Antibody variants against a 2Fe-2S ferredoxin-type domain-containing protein

The target was a 2Fe-2S ferredoxin-type domain-containing protein: MIKLVVTDREGQVLSVNARAGISVMENIRELDNSVEAICGGLCACATCHVYIDPDWFPRLQSPAGEEQDLLQSLSGFNGARSRLSCQVEVSAELDGMALTIGPEE

The starting Fv, with its heavy (HC) and light (LC) chains each numbered sequentially, was: VH: QVQLVQSGAEVKKPGSSVKVSCKASGGSFSKFRIHWVRQAPGQGLEWMGGITAKYDTADYNQRFKGRVTITADESTSTAYMELSSLRSEDTAVYYCARLNGKGLGSSGFYYWGQGTLVTVSS VL: DIVMTQTPLSLSVTPGQPASISCRSSQSYLHSNALIEHHWYLQKPGQSPQLLIYFVSDRASGVPDRFSGSGSGTDFTLKISRVEAEDVGVYYCMQKFDVLYTFGQGTKLEIK

Every structure here was modeled, and every effect on binding is a prediction rather than a measurement.

The first variant carried LC E37I and was predicted to outperform the starting design. In CDR-L1, the glutamate had only grazed target V5 and A98, whereas the isoleucine packed against V5. A branched hydrocarbon probably suited this nonpolar strand surface better than a carboxylate, which is costly to take out of water. The gain came even though HC R33 lost its salt bridge to target D55. This variant became the baseline, meaning the best design so far, on which subsequent replacements were made.

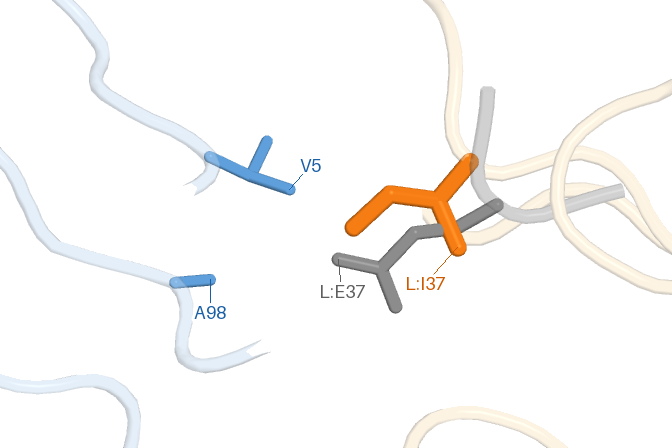
LC E37I is shown beside target V5 and A98, with the old side chain in gray, the new one in orange and the target residues in blue. Each close-up shows one of several predicted models, with close polar atoms joined by dashes; the text goes by what most predictions agree on, which may be fewer bonds.

HC S107P, in CDR-H3, seemed from the model to leave affinity far lower. The serine had made no consistent contact with the target. The proline reached target W56, but the binding pose shifted as well. Proline restricts the backbone and removes an amide hydrogen, so the new contact may have come at the price of a loop that no longer sat comfortably. The serine was kept.

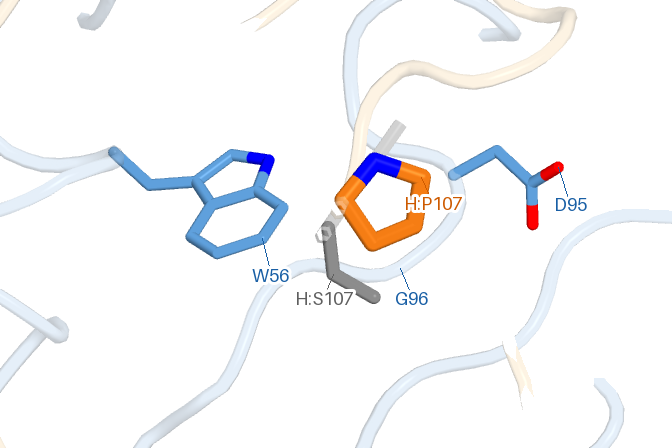
HC S107P is shown with target W56, D95 and G96.

Here HC R33A and S106G, together with LC L35I and D58S, lowered predicted binding sharply. In the baseline, HC R33 lay against target D55, HC S106 hydrogen-bonded to the backbone of target D95, LC L35 brushed target V13 and S15, and LC D58 formed a salt bridge with target K3. The variant could not be placed reliably on the target, so its contacts were unknown. Removing or shortening three interacting polar side chains was a plausible cause, but no one replacement could be blamed.

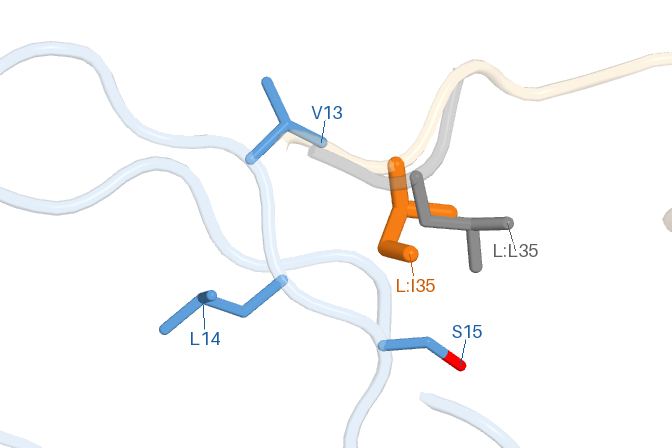
LC L35I is shown with target V13, L14 and S15.

Carrying HC S30N and T52S with LC H31D and A34G, the antibody was expected to attach much less firmly. HC T52 had rested on target P58, which HC S30 touched lightly, while LC H31 and A34 had met target Q12 and V13, respectively. No trustworthy pose emerged for the variant. HC T52S and LC A34G each removed a methyl group from a packing residue, and LC H31D exchanged a ring for a charge, any of which might have loosened the fit.

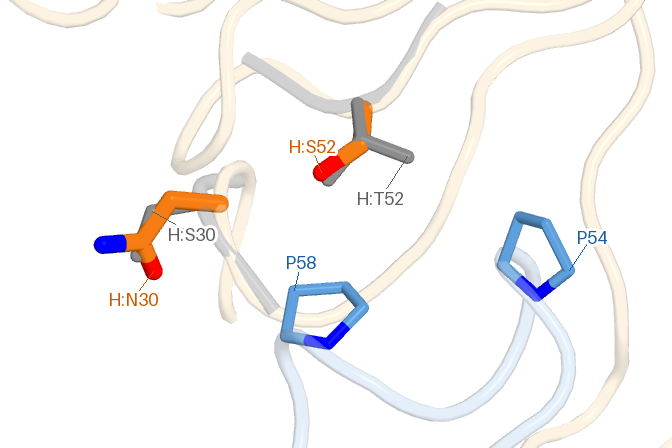
HC T52S and S30N are shown near target P54 and P58, with the variant superposed on the baseline pose.

Set against the baseline, the pair LC Y29H and L30G came out ahead in predicted binding. Neither CDR-L1 residue had held a steady contact in that baseline. Afterward the histidine packed against target V13, the glycine just reached target G11, and the backbone of HC G101 gained a hydrogen bond to target R59. A smaller ring next to a flexible glycine may have let the loop settle against the target strand, although the two effects were not separated. Both replacements joined LC E37I in the baseline.

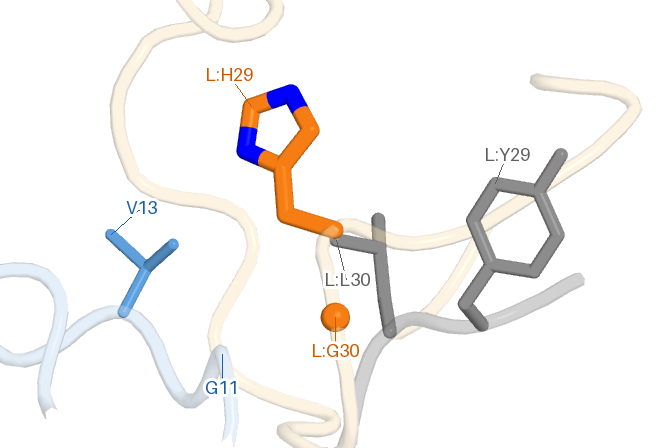
LC Y29H and L30G are shown with target G11 and V13, with the previous antibody superposed on the new pose.

With HC H35N and Y55W, modeled affinity appeared to end up much lower. The tryptophan in CDR-H2 covered target F57 and P58, as the tyrosine had, but the asparagine in CDR-H1 failed to keep the histidine's hydrogen bond to target D55. The pose moved, and HC R33 exchanged its packing on D55 for a salt bridge. HC S106 also let go of the target D95 backbone, and LC H29 of target V13. The missing histidine bond was a reasonable suspect, though the bulkier tryptophan could have contributed.

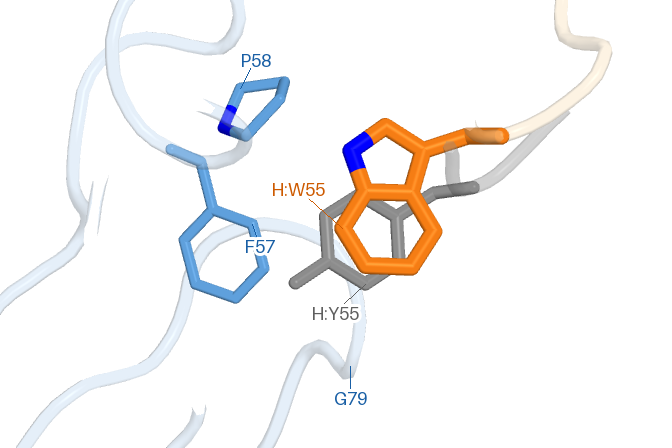
HC Y55W is shown with target F57, P58 and G79.

On its own, LC K96A cut computed binding severely. This CDR-L3 lysine had formed salt bridges with both D53 and D55 of the target, and the alanine variant gave no dependable pose. Because nothing else changed, the loss could be assigned to this position. The likely explanation was that two closely spaced carboxylates needed a positive partner, and alanine offered neither the charge nor the reach.

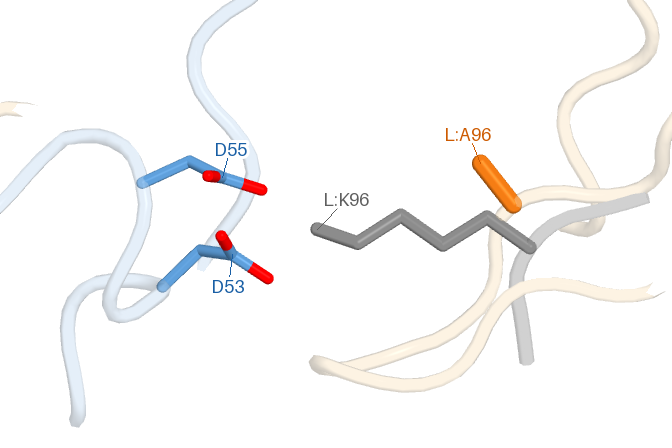
LC K96A is shown with target D53 and D55, with the variant superposed on the baseline pose.

Bearing HC Y55H and LC G30D, the antibody was predicted to hold the target far less firmly. The histidine still lay against target F57 and P58, while the aspartate lost the glycine's faint contact with target G11. Those small contact changes did not explain so large a drop. A smaller, more polar ring on a hydrophobic patch, or reduced backbone freedom in CDR-L1, remained possibilities.

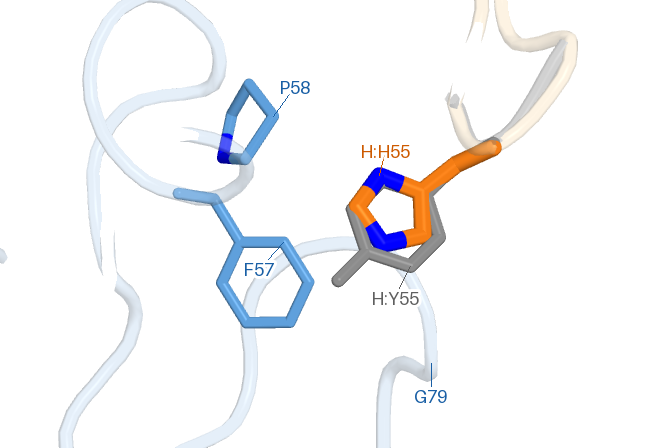
HC Y55H is shown with target F57, P58 and G79.

The combination of LC I36L and F55R fell far short of the baseline in predicted binding. The leucine kept the isoleucine's contact with target V5 and added S15. In CDR-L2, the phenylalanine had spread across target K3, V5 and G96, whereas the arginine paired with target D95 instead. The salt bridge from LC D58 to target K3 also disappeared. The new ion pair apparently did not make up for the lost aromatic packing and the old bridge, although the leucine's share was unknown.

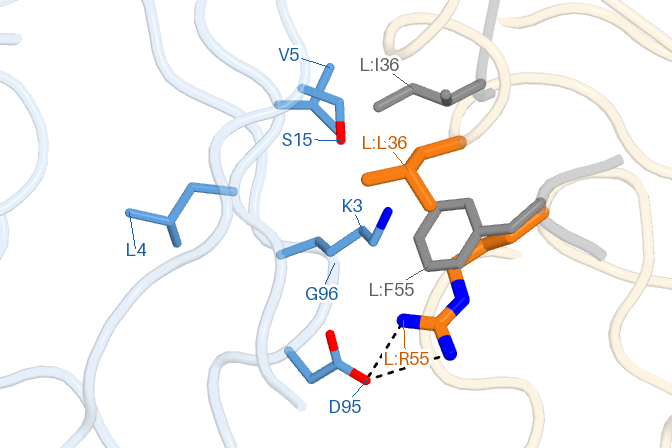
LC I36L and F55R are shown with target K3, V5, S15, D95 and G96, with the previous antibody superposed on the new pose.

HC S107L with LC I36V seemed to leave computed affinity lower. The leucine packed against target G96, which the serine had only skimmed, but the valine, one carbon smaller than isoleucine, no longer held target V5. CDR-H3 also lost the hydrogen bonds from HC G101 to target R59 and from HC S106 to the target D95 backbone. Added bulk in one loop and too little reach in the other could both have mattered.

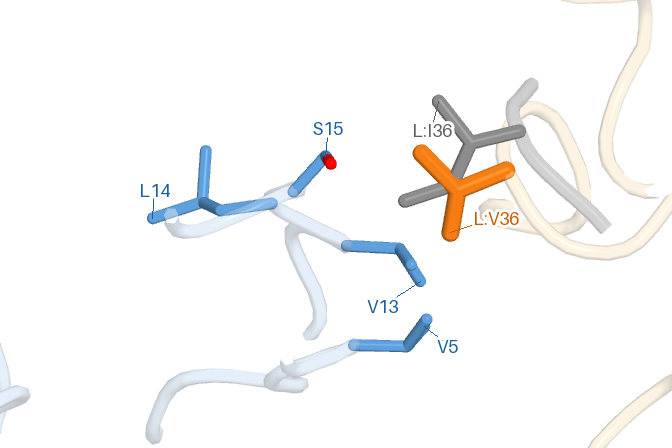
LC I36V is shown with target V5, V13, L14 and S15.

In the next variant, HC F32M and N100Y with LC I36L and I37H greatly reduced predicted binding. The methionine stayed against target R59, but the tyrosine lost the asparagine's slight contact with it. Both new LC residues kept target V5, with L36 adding target K3, and H37 adding target W56 and a hydrogen bond to the G96 backbone. Meanwhile LC F55 left target V5 and picked up D95, and LC D58 lost its bridge to target K3. The added contacts may have displaced more useful ones, but four simultaneous replacements left the cause open.

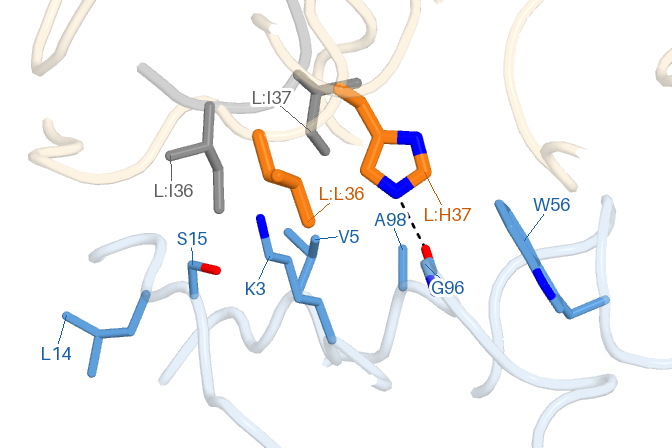
LC I37H and I36L are shown with target K3, V5, W56 and G96.

With HC H35R and LC H29S in place, the antibody was expected to bind much more weakly. The HC histidine had hydrogen-bonded to target D55 and the LC histidine had leaned on target V13, and the variant had no reliable pose to compare. Arginine might look like a natural partner for aspartate, but HC position 35 had now fared badly with both a longer and a smaller side chain. That suggested a need for histidine's particular geometry, though neither replacement was made alone.

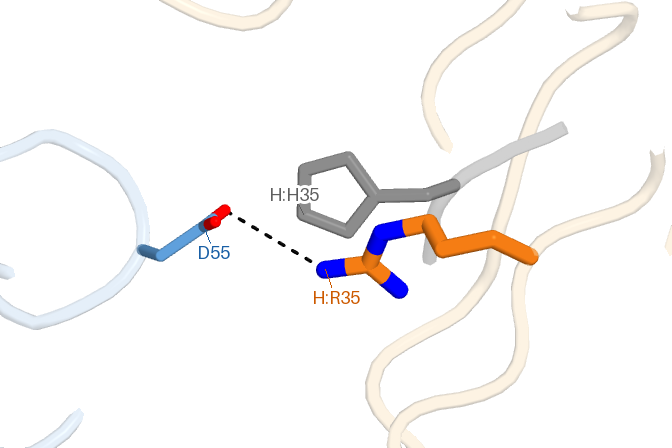
HC H35R is shown with target D55.

Compared with the baseline, HC S107L plus LC H29L performed far worse in the prediction. This time HC L107 lay against target V5 and A98, rather than near G96 as the serine had, and LC L29 lost the histidine's contact with target V13. HC G103 gained a backbone hydrogen bond with target D95 as HC S106 lost its own, and HC L104 met target K3. LC I37 came off target V5, and LC F55 off G96. CDR-H3 may therefore have been competing for a surface that the LC already covered.

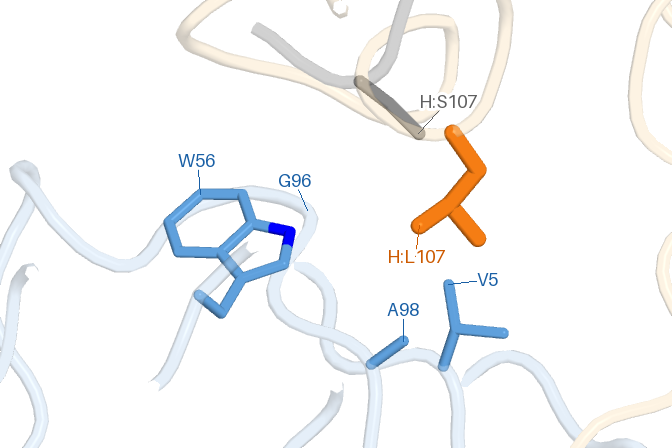
HC S107L is shown with target V5, W56, G96 and A98.

HC K54G and L99V, combined with LC I36L and D58K, appeared to leave modeled affinity lower. The glycine gave up the lysine's packing on target P58, and the valine merely brushed target R59 where HC L99 had lain against D55. LC L36 kept target V5 and added S15, while the charge reversal at LC position 58 switched its salt bridge from target K3 to D95. HC R33 regained its bridge to target D55, but HC G101 lost its bond to R59. The new ion pairs probably did not repay the lost packing and hydrogen bonding.

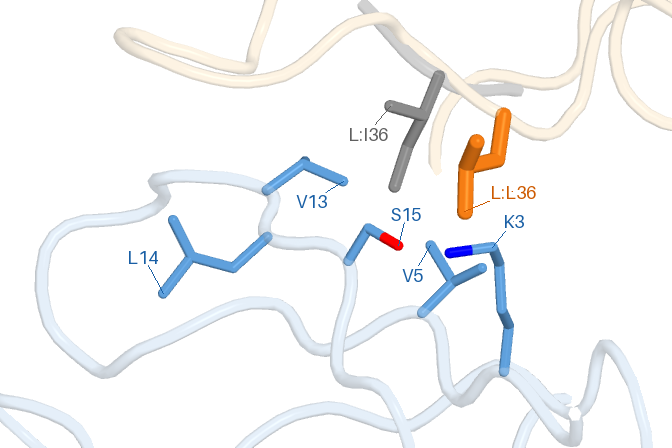
LC I36L is shown with target K3, V5, V13, L14 and S15.

Here HC R33K and S107T brought predicted binding down steeply. The arginine had packed along target P54 and D55, and the serine had lightly touched target G96. The variant could not be positioned with confidence. Lysine preserved the charge but lacked arginine's flat guanidinium group, and threonine added a branch close to the CDR-H3 backbone. Either change of shape might have been responsible, conservative as both looked.

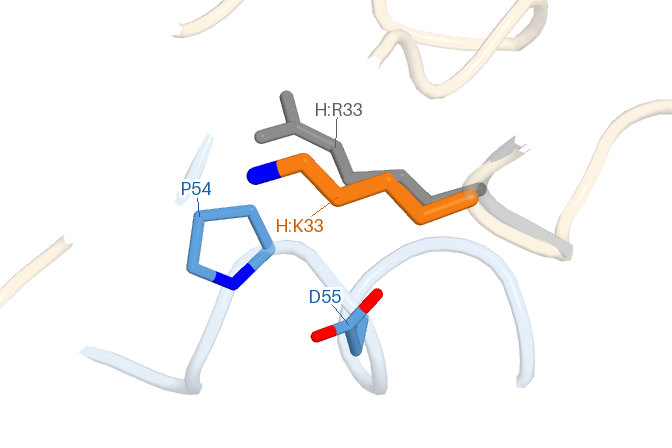
HC R33K is shown with target P54 and D55, with the variant superposed on the baseline pose.

Carrying HC S30N, F32Y, G105P and F109L, the antibody was predicted to attach more firmly. In CDR-H1, the asparagine still grazed target P58 and the tyrosine still packed against target R59. Neither CDR-H3 position made steady contact before or after, yet their neighbors changed: HC K102 came to rest on target E93, and HC S106 packed against target D95 in place of its hydrogen bond. LC H29 lost target V13, and LC D58 its bridge to target K3. The proline may have favored a useful loop shape, but the contacts singled out no replacement, and all four entered the baseline.

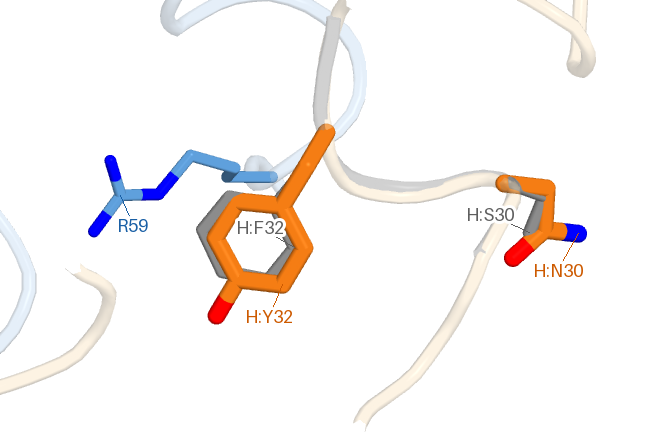
HC F32Y and S30N are shown with target R59.

The single replacement HC G101A left predicted binding far below that new baseline. The glycine backbone had hydrogen-bonded to target R59, which the alanine scarcely touched. HC S106 also lost its packing on target D95, and a new hydrogen bond from HC K54 to target S62 did not compensate. Most likely the added methyl group either crowded this part of CDR-H3 or disfavored a backbone conformation open to glycine, which was retained.

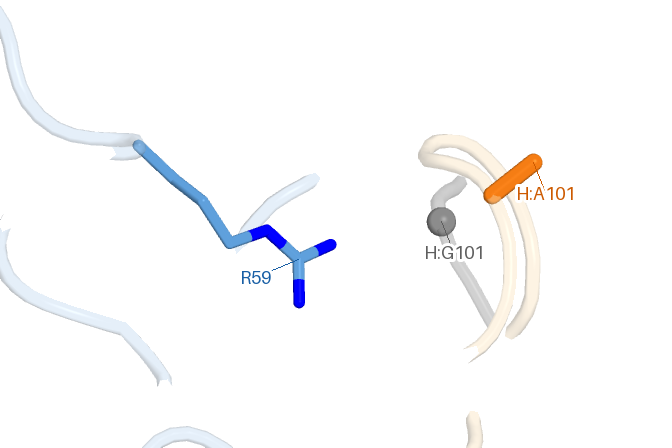
HC G101A is shown with target R59.

The best design overall combined HC S30N, F32Y, G105P and F109L with LC Y29H, L30G and E37I. It was predicted to bind far better than the start, and its interface was modeled with confidence.

Its sequence was: VH: QVQLVQSGAEVKKPGSSVKVSCKASGGSFNKYRIHWVRQAPGQGLEWMGGITAKYDTADYNQRFKGRVTITADESTSTAYMELSSLRSEDTAVYYCARLNGKGLPSSGLYYWGQGTLVTVSS VL: DIVMTQTPLSLSVTPGQPASISCRSSQSHGHSNALIIHHWYLQKPGQSPQLLIYFVSDRASGVPDRFSGSGSGTDFTLKISRVEAEDVGVYYCMQKFDVLYTFGQGTKLEIK

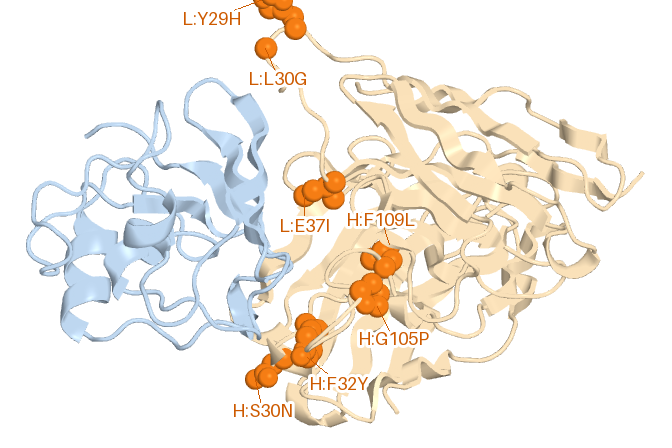
The whole final complex is shown with the target in pale blue, the antibody in pale orange and the side chains that differ from the start as orange spheres.

Taken together, the predictions favored well-placed polar partners for the target's acidic loop. In the best design, LC K96 paired with target D53, HC H35 and LC Y101 hydrogen-bonded to D55, and HC R33 and L99 packed against it, while LC D98 bridged to target R81. On the adjoining helix, the preferred arrangement had aromatic rings at HC 55 and 32, against target F57, P58 and R59, and a glycine at HC 101 whose backbone could bond to R59. Around target V5, the models favored hydrophobic side chains, namely LC I36, I37 and F55. The evidence was cleanest for LC I37, LC K96 and HC G101, each tested alone.

The predictions argued against a carboxylate beside target V5, removal of the lysine at LC 96, and even a methyl group at HC 101. Every variant that enlarged HC S107 or replaced HC R33, HC H35, HC Y55 or LC I36 also lost ground, although nearly all of those carried other replacements. An extra contact or salt bridge was no assurance of better predicted binding, particularly when existing packing was given up to make it.